Residue replacements in a minibinder against ORF41

The surface of ORF41 covered by this binder was mostly helical, with nonpolar side chains running through it and charged and polar groups among and around them. The binder was a 79-residue miniprotein that met it with two helices. All structures and binding effects here were predicted by computer, and none is an experimental finding.

ORF41 target sequence: MEFPGADKVIVLDTAVGGGKMKHLALRKPMPGDLRGLKLLDVIQMDAGAVANLVPRIALNGFTAQHFYQLEPADLLEVMTEVATFFTKEQLPTQ

Starting binder: SEEESEEELREAARDFERATRRFREAKRAIREEIEEEELDDDPDEEALELLFDALADWIEAARPYLAAYKRLKAALEAQ

Structure prediction before any mutation:
């Protein structure tokens, strides 16, 4: 499966959207994608904040409704991958 | 064998308990940083660095927690 422009592609263990959504393809968030969101809620990986952020950076039509259908393991995986956009873990170390 | 399956279940359970503890500690650390520093939605650069470091710890704890969860689930299904 190929999603041009994606920085991360997550394959769900349990498809959402009536079985039609098996992937979440994400690009890096830009400052405008955080508009109206509390930065501290995003840093804390608050589920509501992440549910609002994900559709803004999804490249494959993933919605907040899909987010709330995620099984627990898929939810944690999605939240973990979103968190990686906000850490120095993405920065070169040598 | 049944002995190998029972040993795997015990190991998976210990791994999950340890991973759960570490993940809870990482989540608490982010919350405590915000509360102790009385941070708001406009933290300065130094505060952001501390929060991003704590979030990195959260990520490092979350990945083993997810793996341990899946290992335990598989071990239980093998019973």
């Amino acid at each position: 499966m190929e999603f041009p422009g994606a920085d991360k592609v997550i394959v769900l263990d349990t498809a959402v959207g009536g079985g039609k959504m098996k992937h979440l393809a994400l690009r890096k968030p830009m400052p405008g994608d955080l508009r109206g969101l509390k930065l501290l809620d995003v840093i804390q990986m608050d589920a509501g904040a992440v549910a609002n952020l994900v559709p803004r950076i999804a490249l494959n039509g993933f919605t907040a409704q899909h987010f709330y259908q995620l099984e627990p393991a898929d939810l944690l995986e999605v939240m973990t991958e979103v968190a990686t956009f906000f850490t120095k873990e993405q920065l070169p170390t040598q | 064998s049944e002995e190998e399956s029972e040993e795997e279940l015990r190991e998976a359970a210990r791994d999950f308990e340890r991973a759960t503890r570490r993940f809870r500690e990482a989540k608490r650390a982010i919350r405590e940083e915000i509360e102790e520093e009385e941070l708001d939605d406009d933290p300065d650069e130094e505060a952001l660095e501390l929060l991003f470091d704590a979030l990195a710890d959260w990520i490092e704890a979350a990945r083993p927690y997810l793996a341990a969860y899946k290992r335990l689930k598989a071990a239980l299904e093998a019973q």

Each trial was made from the parent sequence, meaning the best design so far, and compared with it. Residues belong to the binder unless assigned to the target.

Trial 1 was Phe23→Ala/Leu55→Ile/Ala62→Glu. Phe23, on the first helix, lay against target Leu76; on the second, Leu55 contacted target Met45 and Ala83, and Ala62 grazed target Leu76 and Thr80. The variant ranked far worse, with no reliable bound structure. Lost aromatic packing, altered branching or a crowded carboxylate could each have contributed.

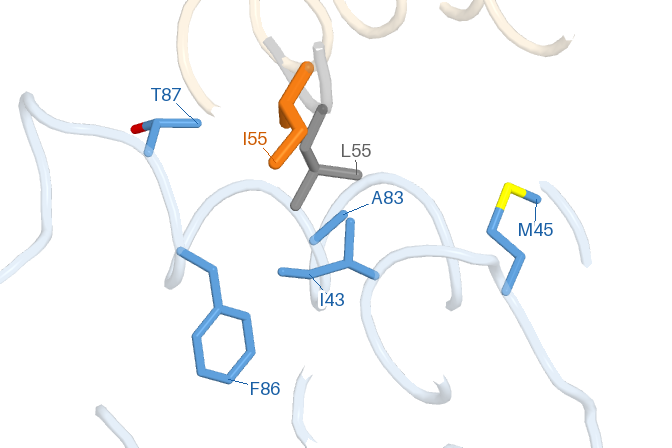
Leu55→Ile near target Met45, Ala83 and Phe86, with the old side chain gray, the new one orange and target residues blue. In every panel, a dashed line is a polar contact in that particular model; the description keeps to bonds found in a majority of the models.

Trial 2, Glu49→Trp/Phe52→Ile/Ile59→Glu, lay along the second helix. Glu49 formed a salt bridge with target Lys88, Phe52 rested on target Ile43 and Phe86, and Ile59 on target Ala83 and Thr84. Predicted affinity fell steeply, and the binder could not be placed with confidence. Removing a charge pair while putting an acid at a nonpolar contact was plausibly costly.

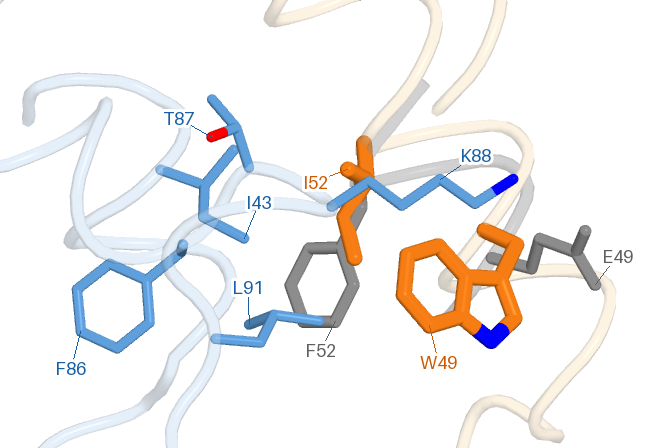
Phe52→Ile and Glu49→Trp near target Ile43, Phe86 and Lys88.

In trial 3, Leu39→Val/Leu55→Thr/Ile59→Leu, Leu39 had only brushed target Leu40 from the first helix, while Leu55 and Ile59 flanked target Ala83. The set was predicted to be very harmful and gave no dependable complex. Threonine, like isoleucine, branches close to the backbone, which may have suited position 55 poorly, though neither was tested alone.

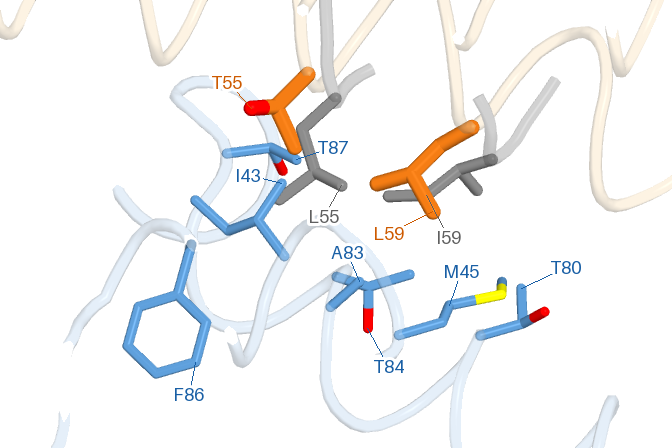
Ile59→Leu and Leu55→Thr near target Met45, Ala83 and Thr84.

Trial 4 was Ile34→Val/Leu51→Ile. Ile34, on the first helix, touched target Leu40 and Gln44, and Leu51, on the second, touched target Ile43. The pair scored below the parent sequence. Ile51 still met target Ile43, but Val34 reached only target Gln44, and the loop residue Pro43 left target Leu39. Packing here seemed to have loosened, though either replacement could have been responsible.

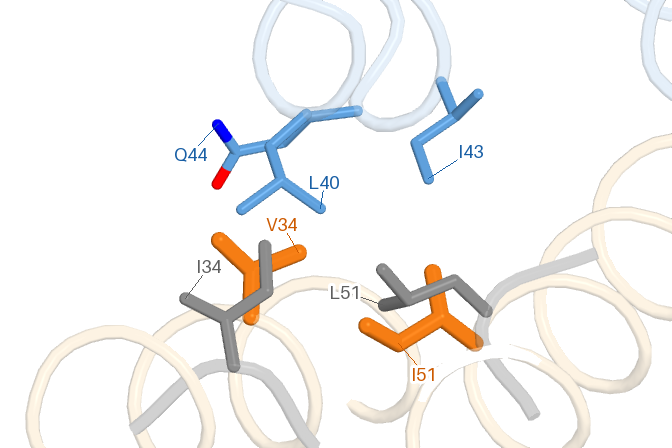
Ile34→Val and Leu51→Ile beside target Leu40, Ile43 and Gln44.

Trial 5 combined Leu51→Phe/Phe52→Tyr/Trp58→Thr. Leu51 and Phe52 shared target Ile43, and Trp58 spread across target Met45, Leu76, Met79, Thr80 and Ala83. It ranked much worse, and no trustworthy binding mode emerged. Extra bulk around target Ile43 was one possible cause, inseparable here from the loss of the indole.

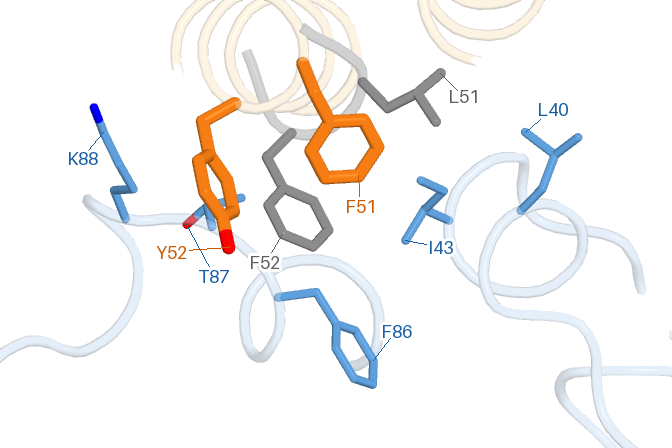
Phe52→Tyr and Leu51→Phe near target Leu40, Ile43 and Phe86.

Trial 6 made Ile59→Phe/Ala62→Glu/Lys70→Arg. Ile59 sat on target Ala83 and Thr84, Ala62 faced target Leu76 and Thr80, and Lys70, farther along the helix, paired with target Asp13. Predicted affinity dropped sharply, leaving the binder's position uncertain. Larger side chains at 59 and 62 may have held the helices apart.

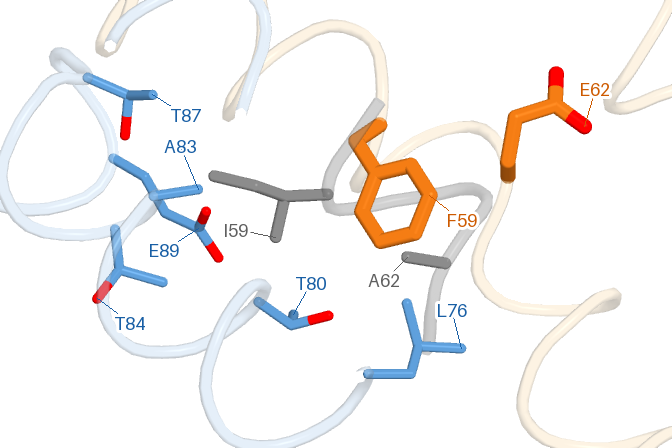
Ile59→Phe and Ala62→Glu, laid onto the parent's pose, near target Leu76, Thr80, Ala83 and Thr84.

Trial 7 took Lys70→Arg alone, at the salt bridge to target Asp13. It ranked better and became the parent sequence. Arg70 kept that partner and added target Asp74 and Glu77, although Pro43 lost target Leu39. The broad guanidinium group can engage several carboxylates at once, which probably suited this acidic cluster.

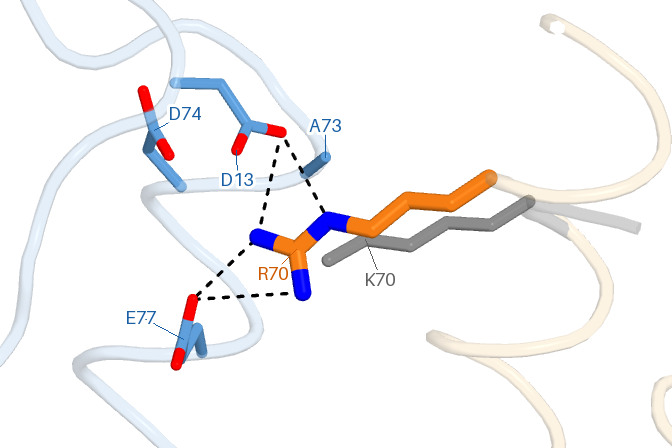
Lys70→Arg among target Asp13, Asp74 and Glu77.

Trial 8 was Ala62→Gln, where the methyl group lightly touched target Leu76 and Thr80. This was predicted to be severely harmful, with no convincing complex. Glutamine resembles glutamate without the charge, so size was the likelier problem: alanine's light contact need not have meant spare room.

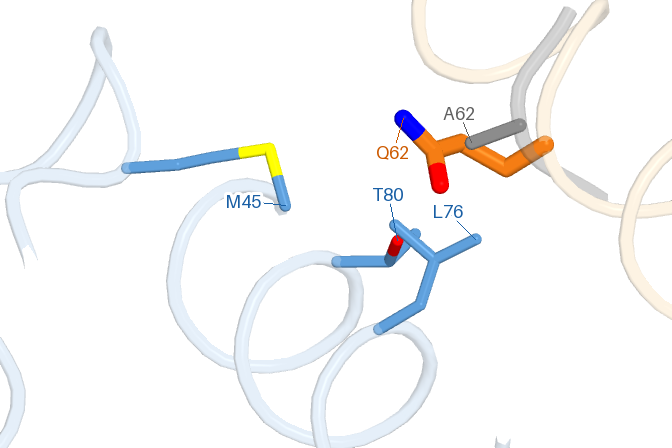
Ala62→Gln near target Met45, Leu76 and Thr80.

Trial 9 was Leu51→Phe/Tyr69→His/Arg70→Ser. Leu51 contacted target Ile43, Tyr69 lay over target Ala73 on the second helix, and Arg70 bridged the acidic cluster. The variant scored far below its parent and could not be docked reliably. Serine was presumably too short to serve those carboxylates, but Phe51 was also a suspect.

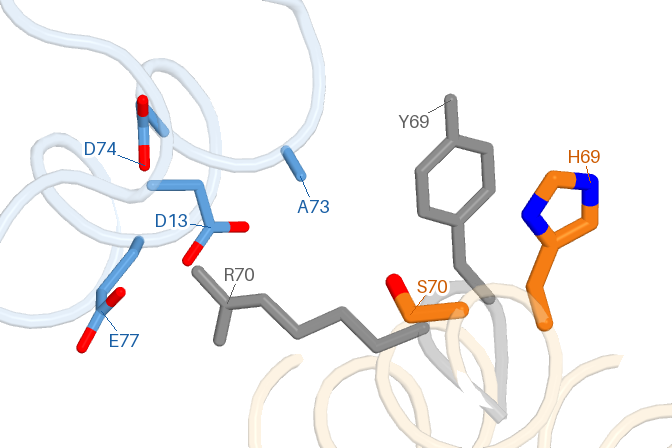
Arg70→Ser and Tyr69→His, laid onto the parent's pose, near target Asp13, Ala73, Asp74 and Glu77.

In trial 10, Arg31→His/Tyr69→Met/Lys73→Arg, Arg31 on the first helix had skimmed target Gln44, Tyr69 had covered target Ala73, and Lys73 had lacked a steady partner. Predicted affinity rose, and all three were carried forward. His31 lay against target Gln44 and hydrogen-bonded to it, flexible Met69 covered target Pro72 as well as Ala73, and Arg73 formed a salt bridge with target Asp13. Ala62 and Arg63 settled onto target Thr80, while Asp53 lost a salt bridge to target Lys88. Any of the new contacts could have helped.

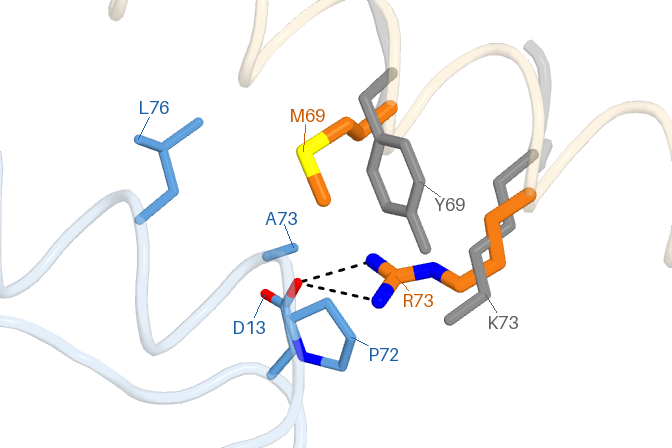
Tyr69→Met and Lys73→Arg near target Asp13, Pro72 and Ala73.

Trial 11, Ile30→Leu/Ile34→Val, changed two first-helix residues resting on target Gln44. The pair was predicted to be helpful and was kept. Both still met that glutamine, and Leu30 also reached target Ile43, though Trp58 lost target Leu76. Leucine's more distant branch may have improved the fit. Since Val34 appeared here too, suspicion for trial 4 shifted toward Ile51.

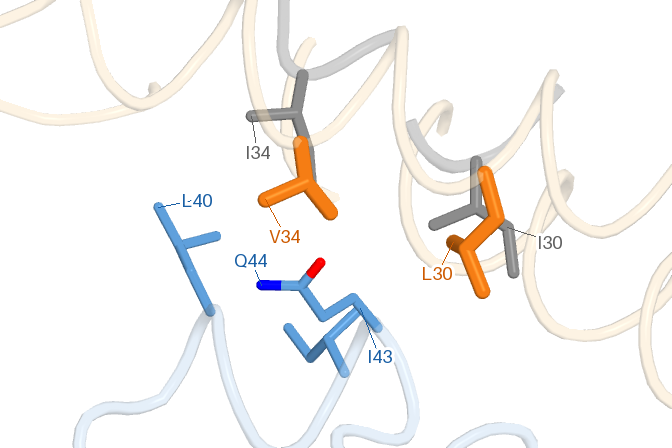
Ile30→Leu and Ile34→Val beside target Leu40, Ile43 and Gln44.

Trial 12 isolated Leu51→Phe, at the contact with target Ile43. It ranked far worse, without a credible bound structure. The rigid ring probably did not fit the space leucine occupied, and this replacement might by itself have accounted for trials 5 and 9.

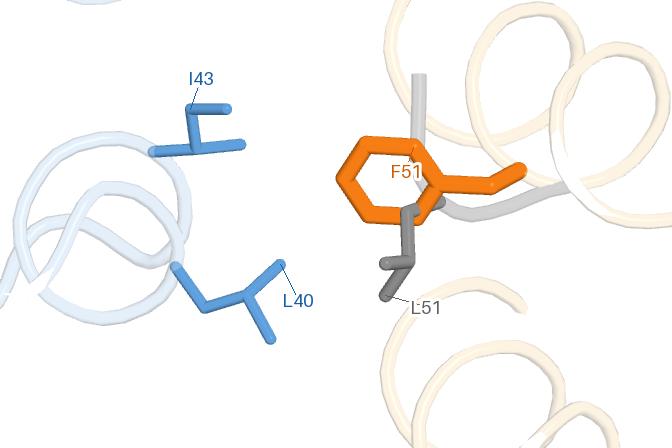
Leu51→Phe near target Leu40 and Ile43.

Trial 13 was Ser5→Thr/Ala62→Ser/Leu66→Gly. Ser5 had no steady target contact, Ala62 rested on target Thr80, and Leu66, on the second helix, spanned target Ala73, Leu76 and Glu77. Predicted affinity fell a long way. Ser62 touched target Leu76 and hydrogen-bonded to target Thr80, but Gly66 made almost no contact. The first helix apparently shifted: Phe23 moved from target Leu76 to Gln44 and Met45, and Leu30 and Val34 left target Gln44. The loss may have reflected this rearrangement more than any one side chain.

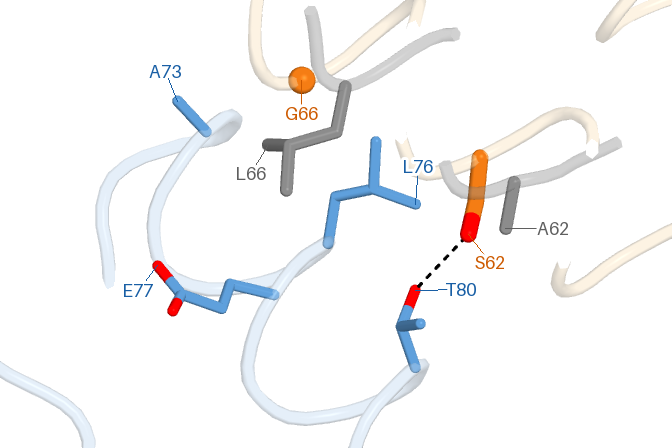
Ala62→Ser and Leu66→Gly near target Ala73, Leu76, Glu77 and Thr80.

Trial 14, Glu6→Asp, shortened a first-helix residue with no regular target partner. It was predicted to be harmless but no improvement, so the parent sequence stayed. Asp6 kept the charge and likewise lay outside the interface.

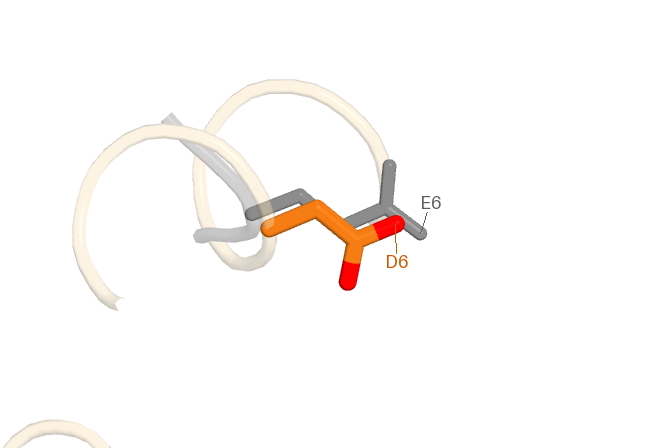
Glu6→Asp, with no target residue close enough to be drawn.

Trial 15 made Glu49→Asp/Ala56→Asp/Tyr65→Lys on the second helix. Glu49 by then had no steady partner, Ala56 grazed target Thr87, and Tyr65 leaned on target Leu76. The set scored above the parent sequence and replaced it. Asp49 formed a salt bridge with target Lys88, Asp56 remained marginal, and Lys65 still lay on target Leu76, presumably through its methylene groups. Glu37 gained target Leu40, while Leu66 lost target Leu76 and Arg73 lost target Asp13. The restored charge pair was a plausible, unisolated source of the gain.

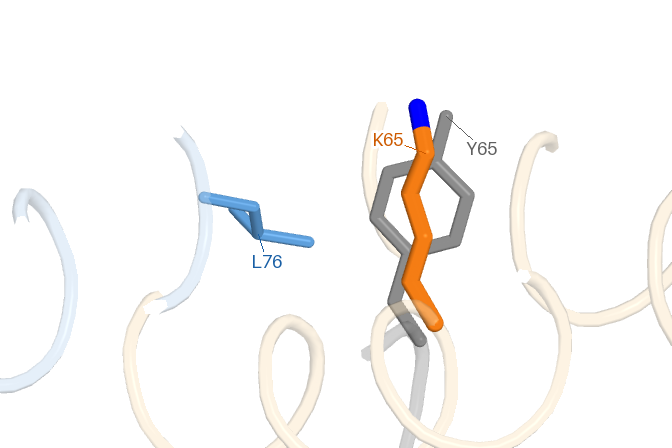
Tyr65→Lys beside target Leu76.

Trial 16 was Glu25→Lys/Trp58→Thr/Leu66→Gly. Glu25 made no steady contact, Trp58 covered target Met45, Met79, Thr80 and Ala83, and Leu66 touched target Ala73 and Glu77. Predicted affinity hardly moved, and the variant was not kept. Thr58 and Gly66 only skimmed the target, and Leu51 lost target Ile43. Compensation may have come from Phe23 reaching target Met45, Leu55 reaching target Ile43, and Lys27 hydrogen-bonding to the backbone of target Gln44. The contacts did not explain why Gly66 was tolerated here but accompanied a large loss in trial 13.

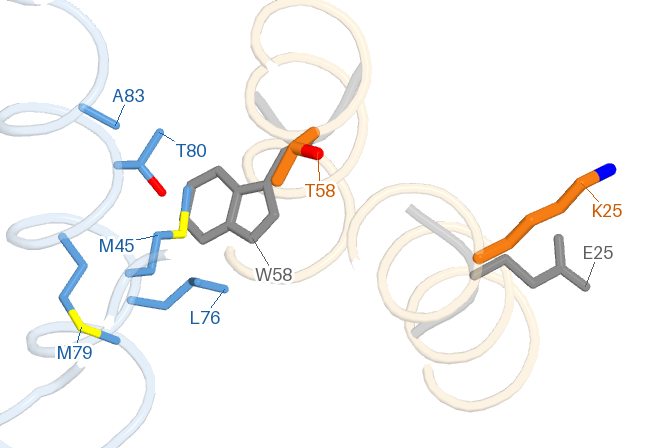
Trp58→Thr and Glu25→Lys, with target Met45, Leu76, Met79, Thr80 and Ala83.

Trial 17, Glu7→Gly/Arg18→Glu/Trp58→Thr, joined two first-helix positions lacking steady contacts with the broadly packed tryptophan. It ranked level with the parent sequence, which was retained. Thr58 just reached target Met45, while Phe23 gained that methionine and Leu55 gained target Ile43 and Thr87. Again the neighbors seemed to make up for the missing ring.

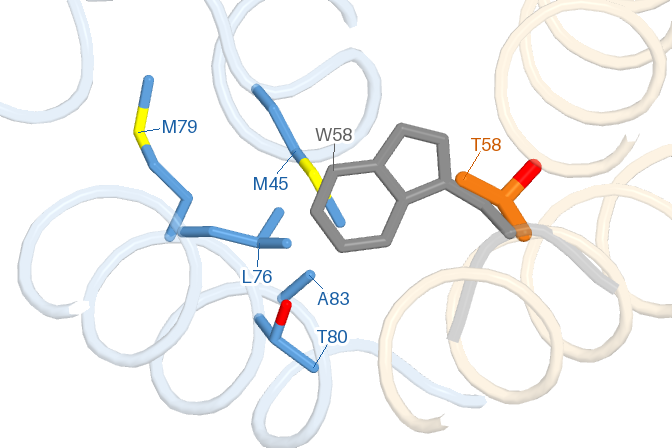
Trp58→Thr near target Met45, Met79, Thr80 and Ala83.

Trial 18 was Glu11→Gln/Ala62→Ser; Glu11 lay outside the interface and Ala62 against target Thr80. The pair scored about the same as its parent and was set aside. Ser62 added a hydrogen bond to that threonine and contact with target Leu76, which Trp58 also regained, while Leu55 traded target Met45 for Thr87. Serine was apparently small enough to fit.

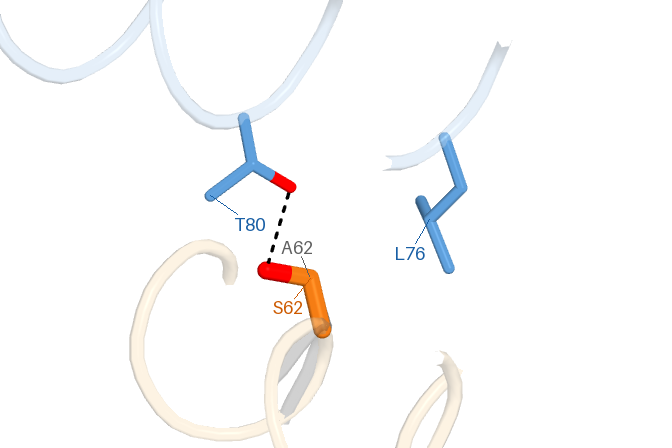
Ala62→Ser beside target Leu76 and Thr80.

Trial 19 tested Ala62→Ser by itself, at the same contact with target Thr80. Predicted affinity was essentially unchanged, and alanine stayed. The hydrogen bond and the contacts with target Leu76 recurred, and Leu55 again lost target Met45. The bond may merely have repaid the cost of taking a hydroxyl out of water.

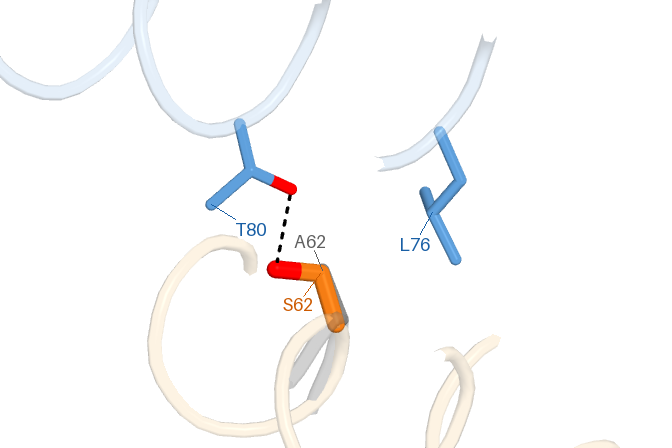
Ala62→Ser alone, with target Leu76 and Thr80.

The best design came from trial 15 and carried Ile30→Leu/Arg31→His/Ile34→Val/Glu49→Asp/Ala56→Asp/Tyr65→Lys/Tyr69→Met/Lys70→Arg/Lys73→Arg. It ranked far better than the start, with a confidently predicted interface.

Final binder: SEEESEEELREAARDFERATRRFREAKRALHEEVEEEELDDDPDEEALDLLFDALDDWIEAARPKLAAMRRLRAALEAQ

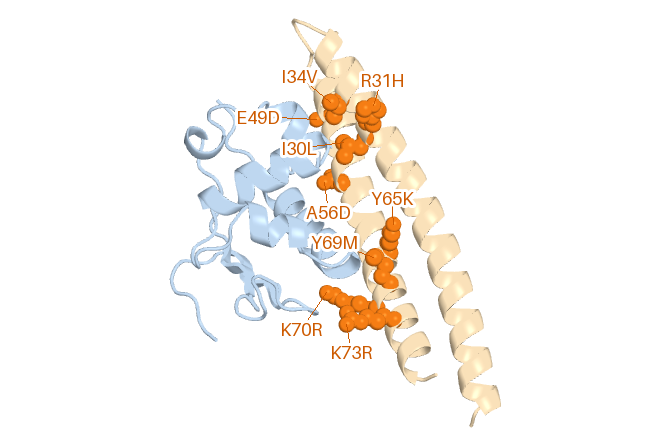
The final complex, with the target pale blue, the binder pale orange and side chains that differ from the start as orange spheres.

The predictions favored a close-fitting nonpolar center: Leu30 and Leu51 on target Ile43, Leu55 on target Met45 and Phe86, Ile59 on target Ala83 and Thr84, Phe23 on target Leu76, and Phe52 beside target Thr87, Lys88 and Leu91. Support for the last four came only from combined replacements. Position 62, facing target Thr80, needed to stay small, as alanine or serine. Trp58 and Leu66 made broad contacts yet could be spared in some backgrounds.

Around that center, the predictions favored arginine at 70 for the acidic cluster at target Asp13 and Glu77. The better-ranked combinations also placed Asp49 by target Lys88, His31 at target Gln44 and Met69 over target Pro72 and Ala73, while Arg63 paired with target Glu81 as it had at the start. The clearest things to avoid were an aromatic ring at 51 and a long side chain at 62, with caution warranted over branching near the backbone at 51 and 55.